Q: What surface does this antibody Fv cover on its target, an RNA polymerase sigma-70 region 2 domain-containing protein from Eubacteriales?

Target: MNDETIVSLYWARDESAIAETSSKYGGLCNHIANYILSNYQDREECINDTYLAVWNAIPDKHPNRFSVFLSRIVRNLALKKYEYISAAKRNPSVVTSLEELGD

Starting design: VH: EVQLVESGGGLVKPGGSLKLSCTASGFTFGSYSMSWVRQTPEKRLEWVAFIVSKVNVKYYPDTVKGRFTISRDNAENTLYLQMSSLKSEDTAIYYCARKFGQNVDYWGLGTTLTVSS VL: DIQMTQSPSSLSASLGGRVTITCKASQDIRKYIAWYQHKPGKGPRLLIHYASTLQPGIPSRFSGSGSGRDYSFSISNLEPEDVATYYCLQRYRISSFGAGTKLELK

Predicted starting complex, target first:
Amino acid sequence: MNDETIVSLYWARDESAIAETSSKYGGLCNHIANYILSNYQDREECINDTYLAVWNAIPDKHPNRFSVFLSRIVRNLALKKYEYISAAKRNPSVVTSLEELGD
Amino acid sequence: EVQLVESGGGLVKPGGSLKLSCTASGFTFGSYSMSWVRQTPEKRLEWVAFIVSKVNVKYYPDTVKGRFTISRDNAENTLYLQMSSLKSEDTAIYYCARKFGQNVDYWGLGTTLTVSS
Amino acid sequence: DIQMTQSPSSLSASLGGRVTITCKASQDIRKYIAWYQHKPGKGPRLLIHYASTLQPGIPSRFSGSGSGRDYSFSISNLEPEDVATYYCLQRYRISSFGAGTKLELK
Repeated sequence: MNDETIVSLYWARDESAIAETSSKYGGLCNHIANYILSNYQDREECINDTYLAVWNAIPDKHPNRFSVFLSRIVRNLALKKYEYISAAKRNPSVVTSLEELGD
Repeated sequence: EVQLVESGGGLVKPGGSLKLSCTASGFTFGSYSMSWVRQTPEKRLEWVAFIVSKVNVKYYPDTVKGRFTISRDNAENTLYLQMSSLKSEDTAIYYCARKFGQNVDYWGLGTTLTVSS
Repeated sequence: DIQMTQSPSSLSASLGGRVTITCKASQDIRKYIAWYQHKPGKGPRLLIHYASTLQPGIPSRFSGSGSGRDYSFSISNLEPEDVATYYCLQRYRISSFGAGTKLELK
């Protein structure tokens, strides 16, 4: 399925858009997440969060290059999760403060 | 004809666990995203779990995250909701729901969970 | 999270009359709203999607309108079969429901 058709499914609020994204770009998302996150469960959560972020963003966004848009989101979420995990290992009490920062 | 039949509801004490099932017929089950929605005694409707078709992608609201797990068996045309650490606030009628396009287009008849001492 | 504020919580109206139910969203939902009818002992029934589009087989006495954050649902020529609870549902993001409106006939 081409990217324009996948994006149109997001516009239609059709959840098959997530399945089509995973089918076409799941390998790409996993590759990017694997570069940053070593734990399988953390990568799986990051990738699921990526699809939700795309779902929430597309009604307001018109990505010219869907794969680049997707790659930016997964990378940003993986980096956020890496920072959260790293802070938790050093000082568990700091974790709540990092979650509150968002962004 | 599309049919969704929920089962497995009952009476459970707080802190307990229960697994709901939903048997689907009349459509290609694996091709559809599925959801669990509950109706509280106050008649409010709340989604509690969502599973995307064909992929292992699942979503939960914060009220049940970490306590509820949605799963499906496409070979058996069955949707599941594993519930643990049950609270009195989880008392509700639980509906299995099929998603198509932007809509939830078919619902089951529901199965009742009561959480009380 | 998108809150859906549904009003009123209950209605009583005469046979043949007209009622209107409203839902206000906490943010612009761009007409991604559906309306459901729920009767005891049955699953909910989809009536209207995308603010104003009737599902196939739904009588034209049901209608919906609105945009942005403000949406309305109306039933004209009320019939005994219309006694039910009605819900709005937003689909702009991960779904959330209005609190419901119970309709009774006088």

A: It covers a mostly helical surface: a charged stretch around Arg13 and Glu15, a nonpolar patch of Ile18, Ala19, Tyr51 and Leu52, and an edge at Pro59 and Asp60. All structures and binding changes here come from computation, with nothing measured.

Antibody residues carry HC (heavy chain) or LC (light chain), numbered sequentially along each chain; unlabelled residues are the target's. Each trial is compared with the parent, the best design so far.

Q: What do LC Y92V and R93F, in CDR-L3, do?

A: Predicted affinity is essentially unchanged. LC Val92 gives up the tyrosine's contacts with Arg13, Pro59 and Asp60, while position 93 moves from Asn56 to Leu52. The new hydrophobic contact may offset the losses. The parent stays.

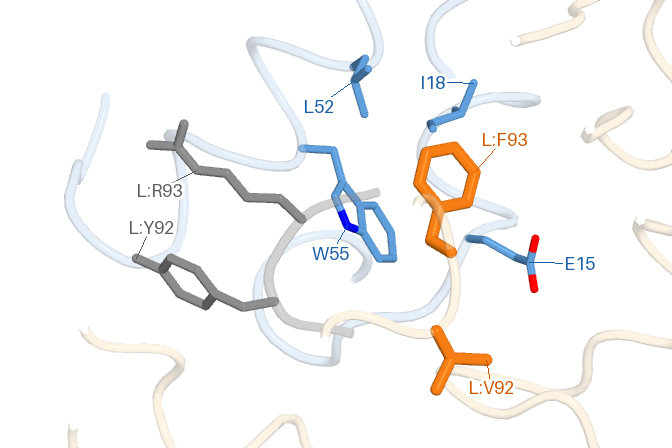
LC Y92V and R93F near target Leu52 and Trp55, with old side chains gray, new ones orange and target residues blue. Here and below, any dashes link polar atoms that lie close in one sampled model; some don't hold up in repeat predictions, and the text doesn't count them.

Q: How about HC V57Y and Q102W with LC Y92E?

A: They are predicted to weaken binding and are dropped. No reliable pose emerges, so explanations are tentative. Tyrosine may crowd the site that HC Val57, in CDR-H2, fills against Ile18, Asn48 and Tyr51, and LC Glu92 could repel Asp60.

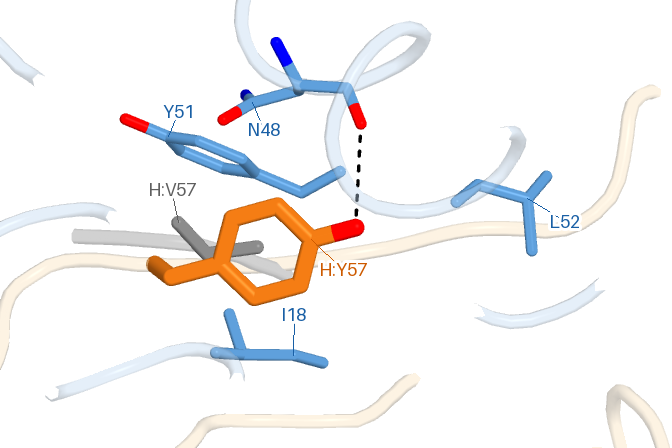
HC V57Y beside target Ile18, Asn48 and Tyr51.

Q: What follows from HC G101I, in CDR-H3, with LC Y92K?

A: A predicted gain, making this the parent. LC Lys92 keeps the backbone hydrogen bond to Arg13 and the packing on Pro59, and trades a hydrogen bond to Asp60 for a salt bridge. That charge pairing plausibly helps, though it is not tested alone. HC Ile101 makes no lasting contact, and HC Lys99 and LC Arg91 lose their salt bridges to Glu15.

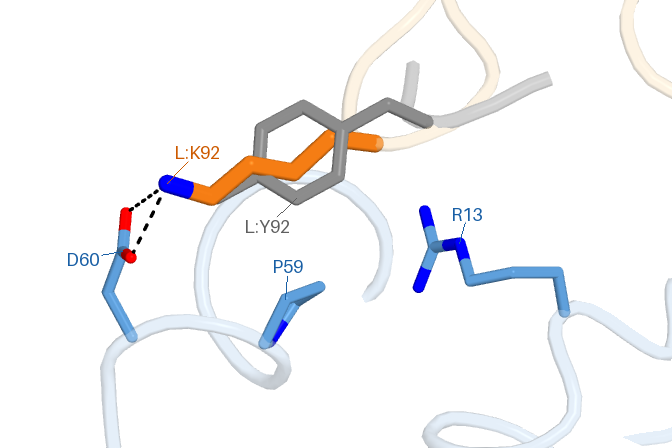
LC Y92K with target Arg13, Pro59 and Asp60.

Q: And HC V55W with LC R91E and I94V?

A: These are expected to reduce affinity sharply and are discarded. The pose is uncertain, but tryptophan may be too large where HC Val55, in CDR-H2, meets Ala19. LC Glu91 would also bring negative charge near Glu15.

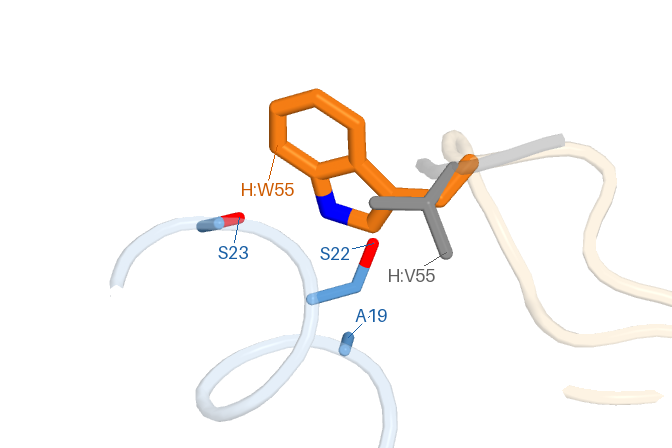
HC V55W overlaid on the parent's pose, near target Ala19 and Ser22.

Q: What about HC V55Y with LC R93Y?

A: A large predicted loss, with no trustworthy pose, so the parent stands. Another ring may crowd Ala19, and LC Arg93 can no longer supply the salt bridge it makes to Asp60 in this parent.

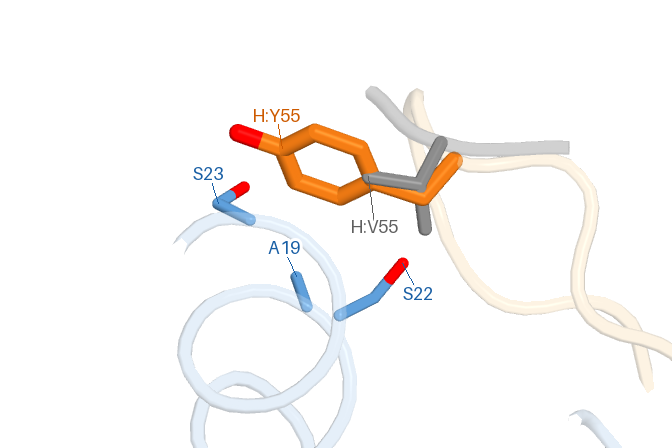
HC V55Y overlaid on the parent's pose, near target Ala19 and Ser22.

Q: How do HC F50Y, V52L and N103R fare?

A: They are far inferior by the score and are set aside. HC Val52, in CDR-H2, rests on Ile18 and Ala19, where leucine may not fit. HC Asn103, in CDR-H3, hydrogen-bonds to Glu15 and the Arg13 backbone. With the variant's placement unresolved, the cause is unclear.

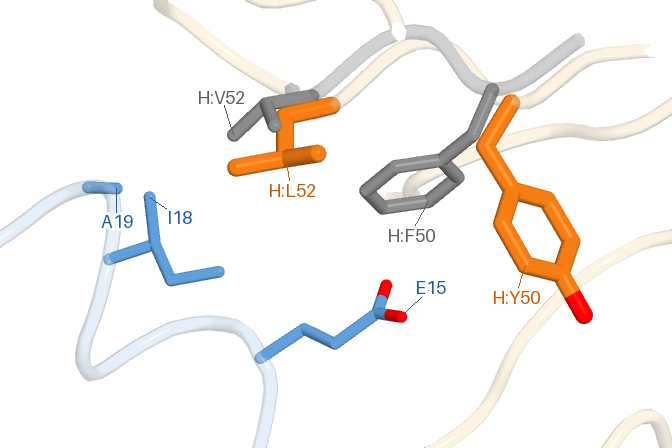
HC V52L and F50Y near target Glu15, Ile18 and Ala19.

Q: What if HC Y59T and N103S accompany LC R91Y?

A: The score is about level, and the parent is retained. HC Thr59, in CDR-H2, still touches Leu52 but loses Asn48, and HC Ser103 lacks the asparagine's hydrogen bonds. LC Tyr91 keeps the backbone bond to Arg13 and adds packing there, perhaps compensating.

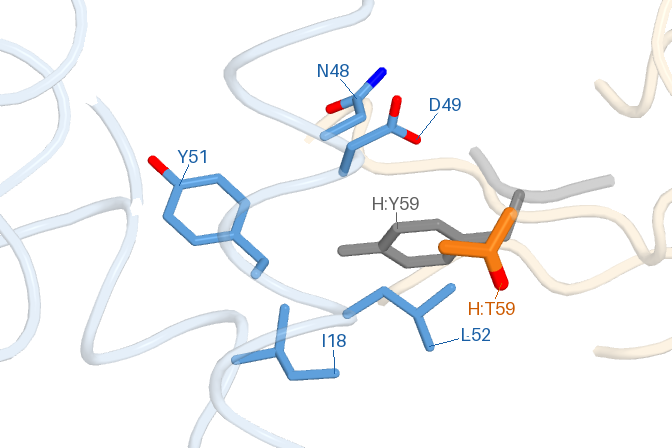
HC Y59T near target Asn48 and Leu52.

Q: What happens with HC F50I, S53D and V57R, all in CDR-H2?

A: They are predicted to destabilize the complex greatly and are not kept. No dependable pose shows why. Arginine, like tyrosine earlier, may be too big for the place HC Val57 occupies against Asn48 and Tyr51.

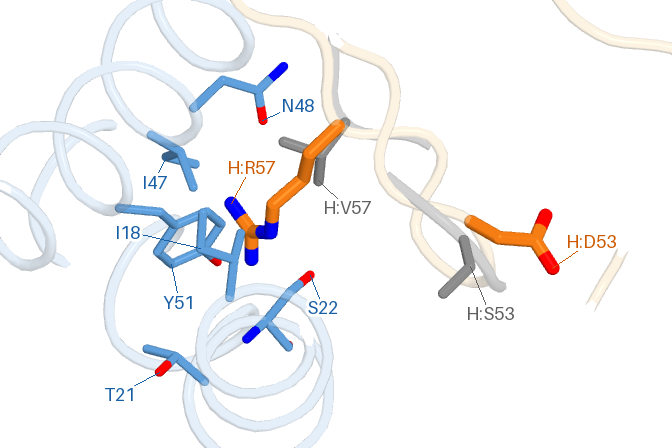
HC V57R and S53D overlaid on the parent's pose, near target Ile18, Asn48 and Tyr51.

Q: And HC S53L, K99S and I101K?

A: This trial is expected to enhance affinity and becomes the parent. HC Ser53 only grazed Ala19, whereas leucine lies against Glu15, Ser16 and Ala19, probably filling spare room. In CDR-H3, HC Ser99 and Lys101 touch the target only lightly, while LC Arg91 regains its salt bridge to Glu15. The replacements' separate shares are unknown.

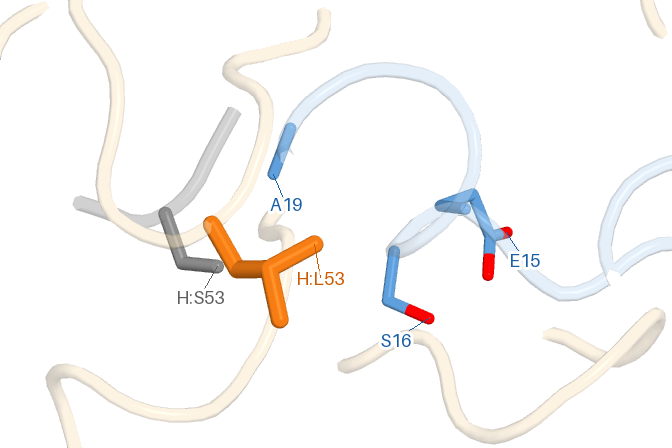
HC S53L with target Glu15, Ser16 and Ala19.

Q: What comes of HC F100G and N103P with LC Y32N?

A: Binding is predicted to strengthen, and all three carry forward. HC Phe100 had no persistent contact, but glycine's backbone hydrogen-bonds to both the backbone and side chain of Glu15. HC Ser33 and Ser99 now bond to Glu15 too, so removing the ring may let the loop settle around it. HC Pro103 makes no steady contact. In CDR-L1, LC Asn32 stays against Arg13 but loses the tyrosine's bond to the Trp11 backbone.

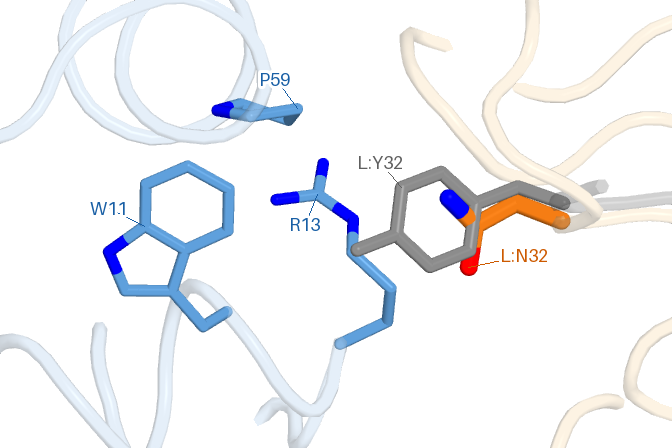
LC Y32N near target Trp11 and Arg13.

Q: What do HC K54S and G100S do?

A: The predicted loss is large, so both are dropped. HC Ser100 keeps the bond to the Glu15 backbone but loses the one to its side chain, suggesting that even a small side chain disturbs this loop. HC Lys54, in CDR-H2, had merely brushed Ala19.

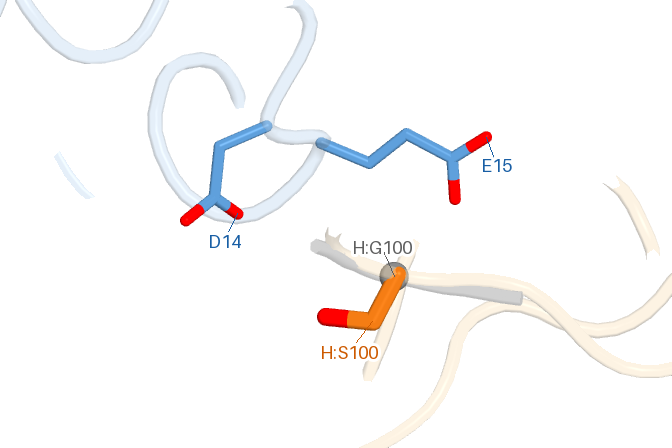
HC G100S beside target Asp14 and Glu15.

Q: How about HC G100F with LC R30K and K92R?

A: Affinity is expected to fall steeply, and the parent stays. HC Phe100 forfeits glycine's hydrogen bonds to Glu15. Both LC replacements keep their salt bridges to Asp60, but LC Lys30, in CDR-L1, stops packing on Pro59, and LC Arg92 brings its positive charge close to Arg13, a possible repulsion.

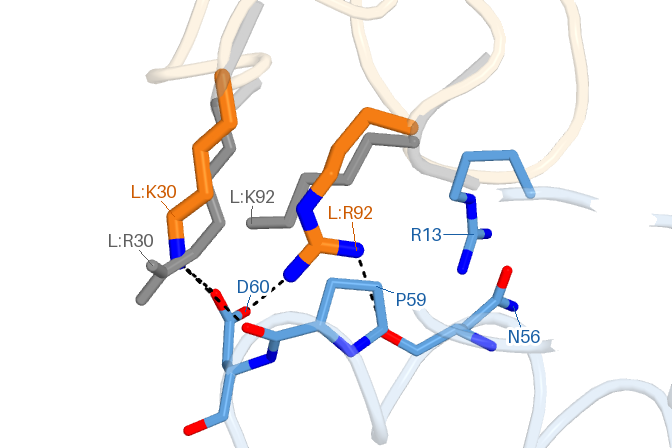
LC K92R and R30K with target Arg13, Pro59 and Asp60.

Q: And HC S33Y and K58Q with LC I94T?

A: By the score they are much inferior, and none is kept. The pose is too uncertain to interpret firmly. Tyrosine may not fit where HC Ser33, in CDR-H1, bonds to Glu15, and threonine offers Leu52 less nonpolar surface than LC Ile94.

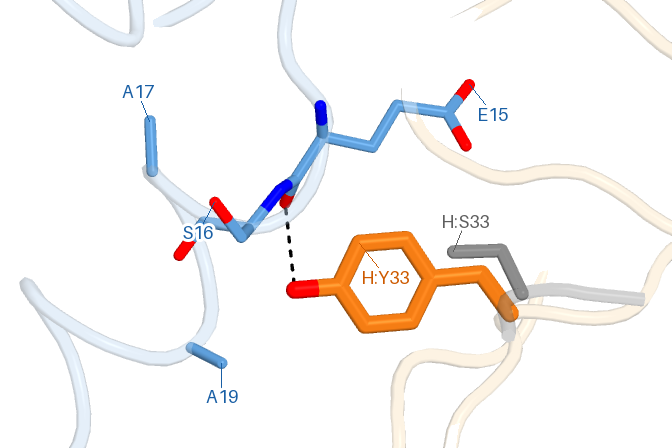
HC S33Y near target Glu15 and Ser16.

Q: What results from HC L53F with LC R93P?

A: The pair is predicted to weaken binding greatly and is discarded. HC Phe53 touches Ser16 and Ala19 but leaves Glu15, while position 93 of LC shifts from Asn56 to Ile18 and Trp55. HC Ser99 and Gly100 each lose bonding to Glu15, which the new packing apparently cannot repay.

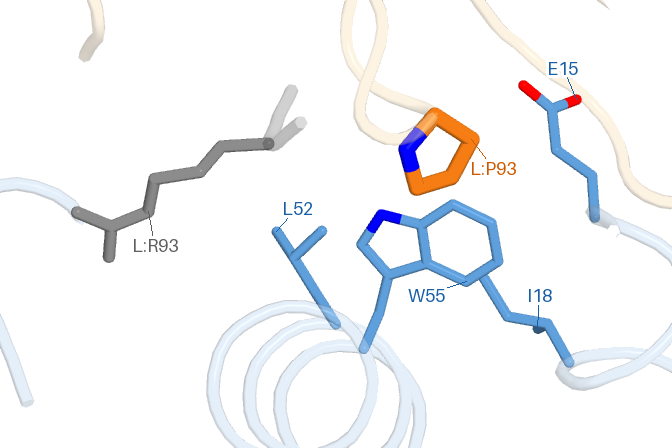
LC R93P near target Ile18 and Trp55, with the parent overlaid on the new pose.

Q: What about HC G100F with LC R91G and R93Y?

A: They are predicted to destabilize the complex severely, leaving the parent in place. LC Gly91 loses the arginine's hold on Arg13 and its salt bridge to Glu15, and HC Phe100 hardly reaches Glu15. LC Tyr93 still meets Asn56, so the other two replacements are likelier causes.

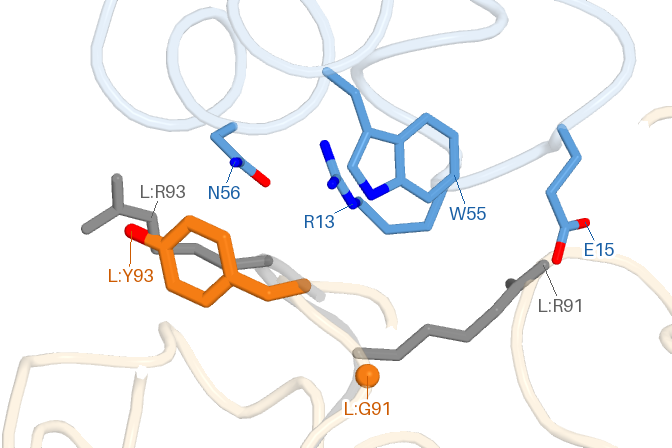
LC R93Y and R91G with target Arg13, Glu15 and Asn56.

Q: And HC S99T with LC Q27K and R93I?

A: A predicted loss, so these are not adopted. LC Ile93 packs against Glu15, Leu52 and Trp55, but HC Thr99 lacks serine's hydrogen bond to Glu15, and HC Gly100 loses its bonds too. Either replacement could be unsettling that site. LC Lys27, in CDR-L1, forms no lasting contact with nearby Asp60.

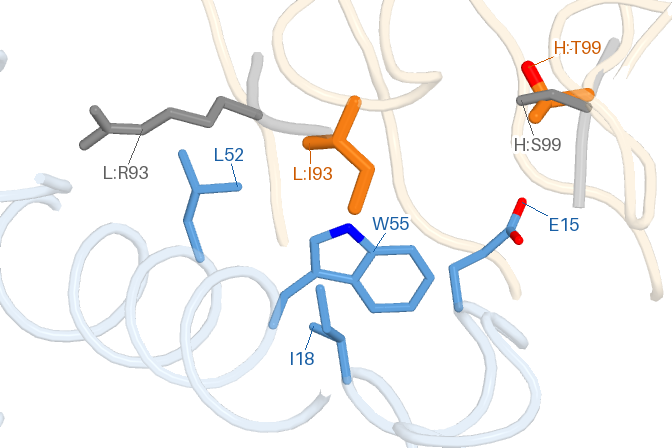
LC R93I and HC S99T near target Glu15, Leu52 and Trp55, with the parent overlaid on the new pose.

Q: Which design is best overall?

A: The one carrying HC S53L, K99S, F100G, G101K and N103P with LC Y32N and Y92K. It is far superior to the start by the score, and its interface is confidently predicted.

Final design: VH: EVQLVESGGGLVKPGGSLKLSCTASGFTFGSYSMSWVRQTPEKRLEWVAFIVLKVNVKYYPDTVKGRFTISRDNAENTLYLQMSSLKSEDTAIYYCARSGKQPVDYWGLGTTLTVSS VL: DIQMTQSPSSLSASLGGRVTITCKASQDIRKNIAWYQHKPGKGPRLLIHYASTLQPGIPSRFSGSGSGRDYSFSISNLEPEDVATYYCLQRKRISSFGAGTKLELK

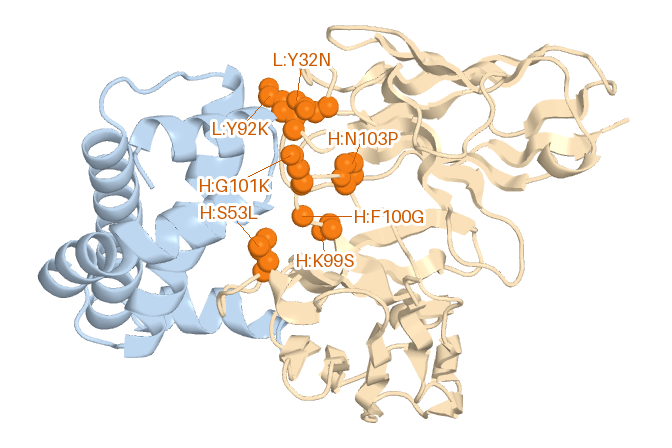
The final complex, target pale blue and binder pale orange, with changed side chains as orange spheres.

Q: What does this target want from a binder?

A: The predictions favor surrounding Glu15 with small hydrogen-bonding residues, HC Ser33, Ser99 and Gly100, plus a salt bridge from LC Arg91, which also holds Arg13. At Pro59 and Asp60 they favor the positive side chains of LC Arg30 and Lys92. The helical face suits compact hydrophobic residues, HC Val52, Leu53, Val55 and Val57 and LC Ile94, with HC Tyr59 against Asn48 and Leu52.

They disfavor bulk at HC 33, 55 and 57, restoring a side chain at HC 100, acidic residues at LC 91 and 92, and extra packing at the expense of the Glu15 bonds. Because every trial combines replacements, each single-position preference remains an inference.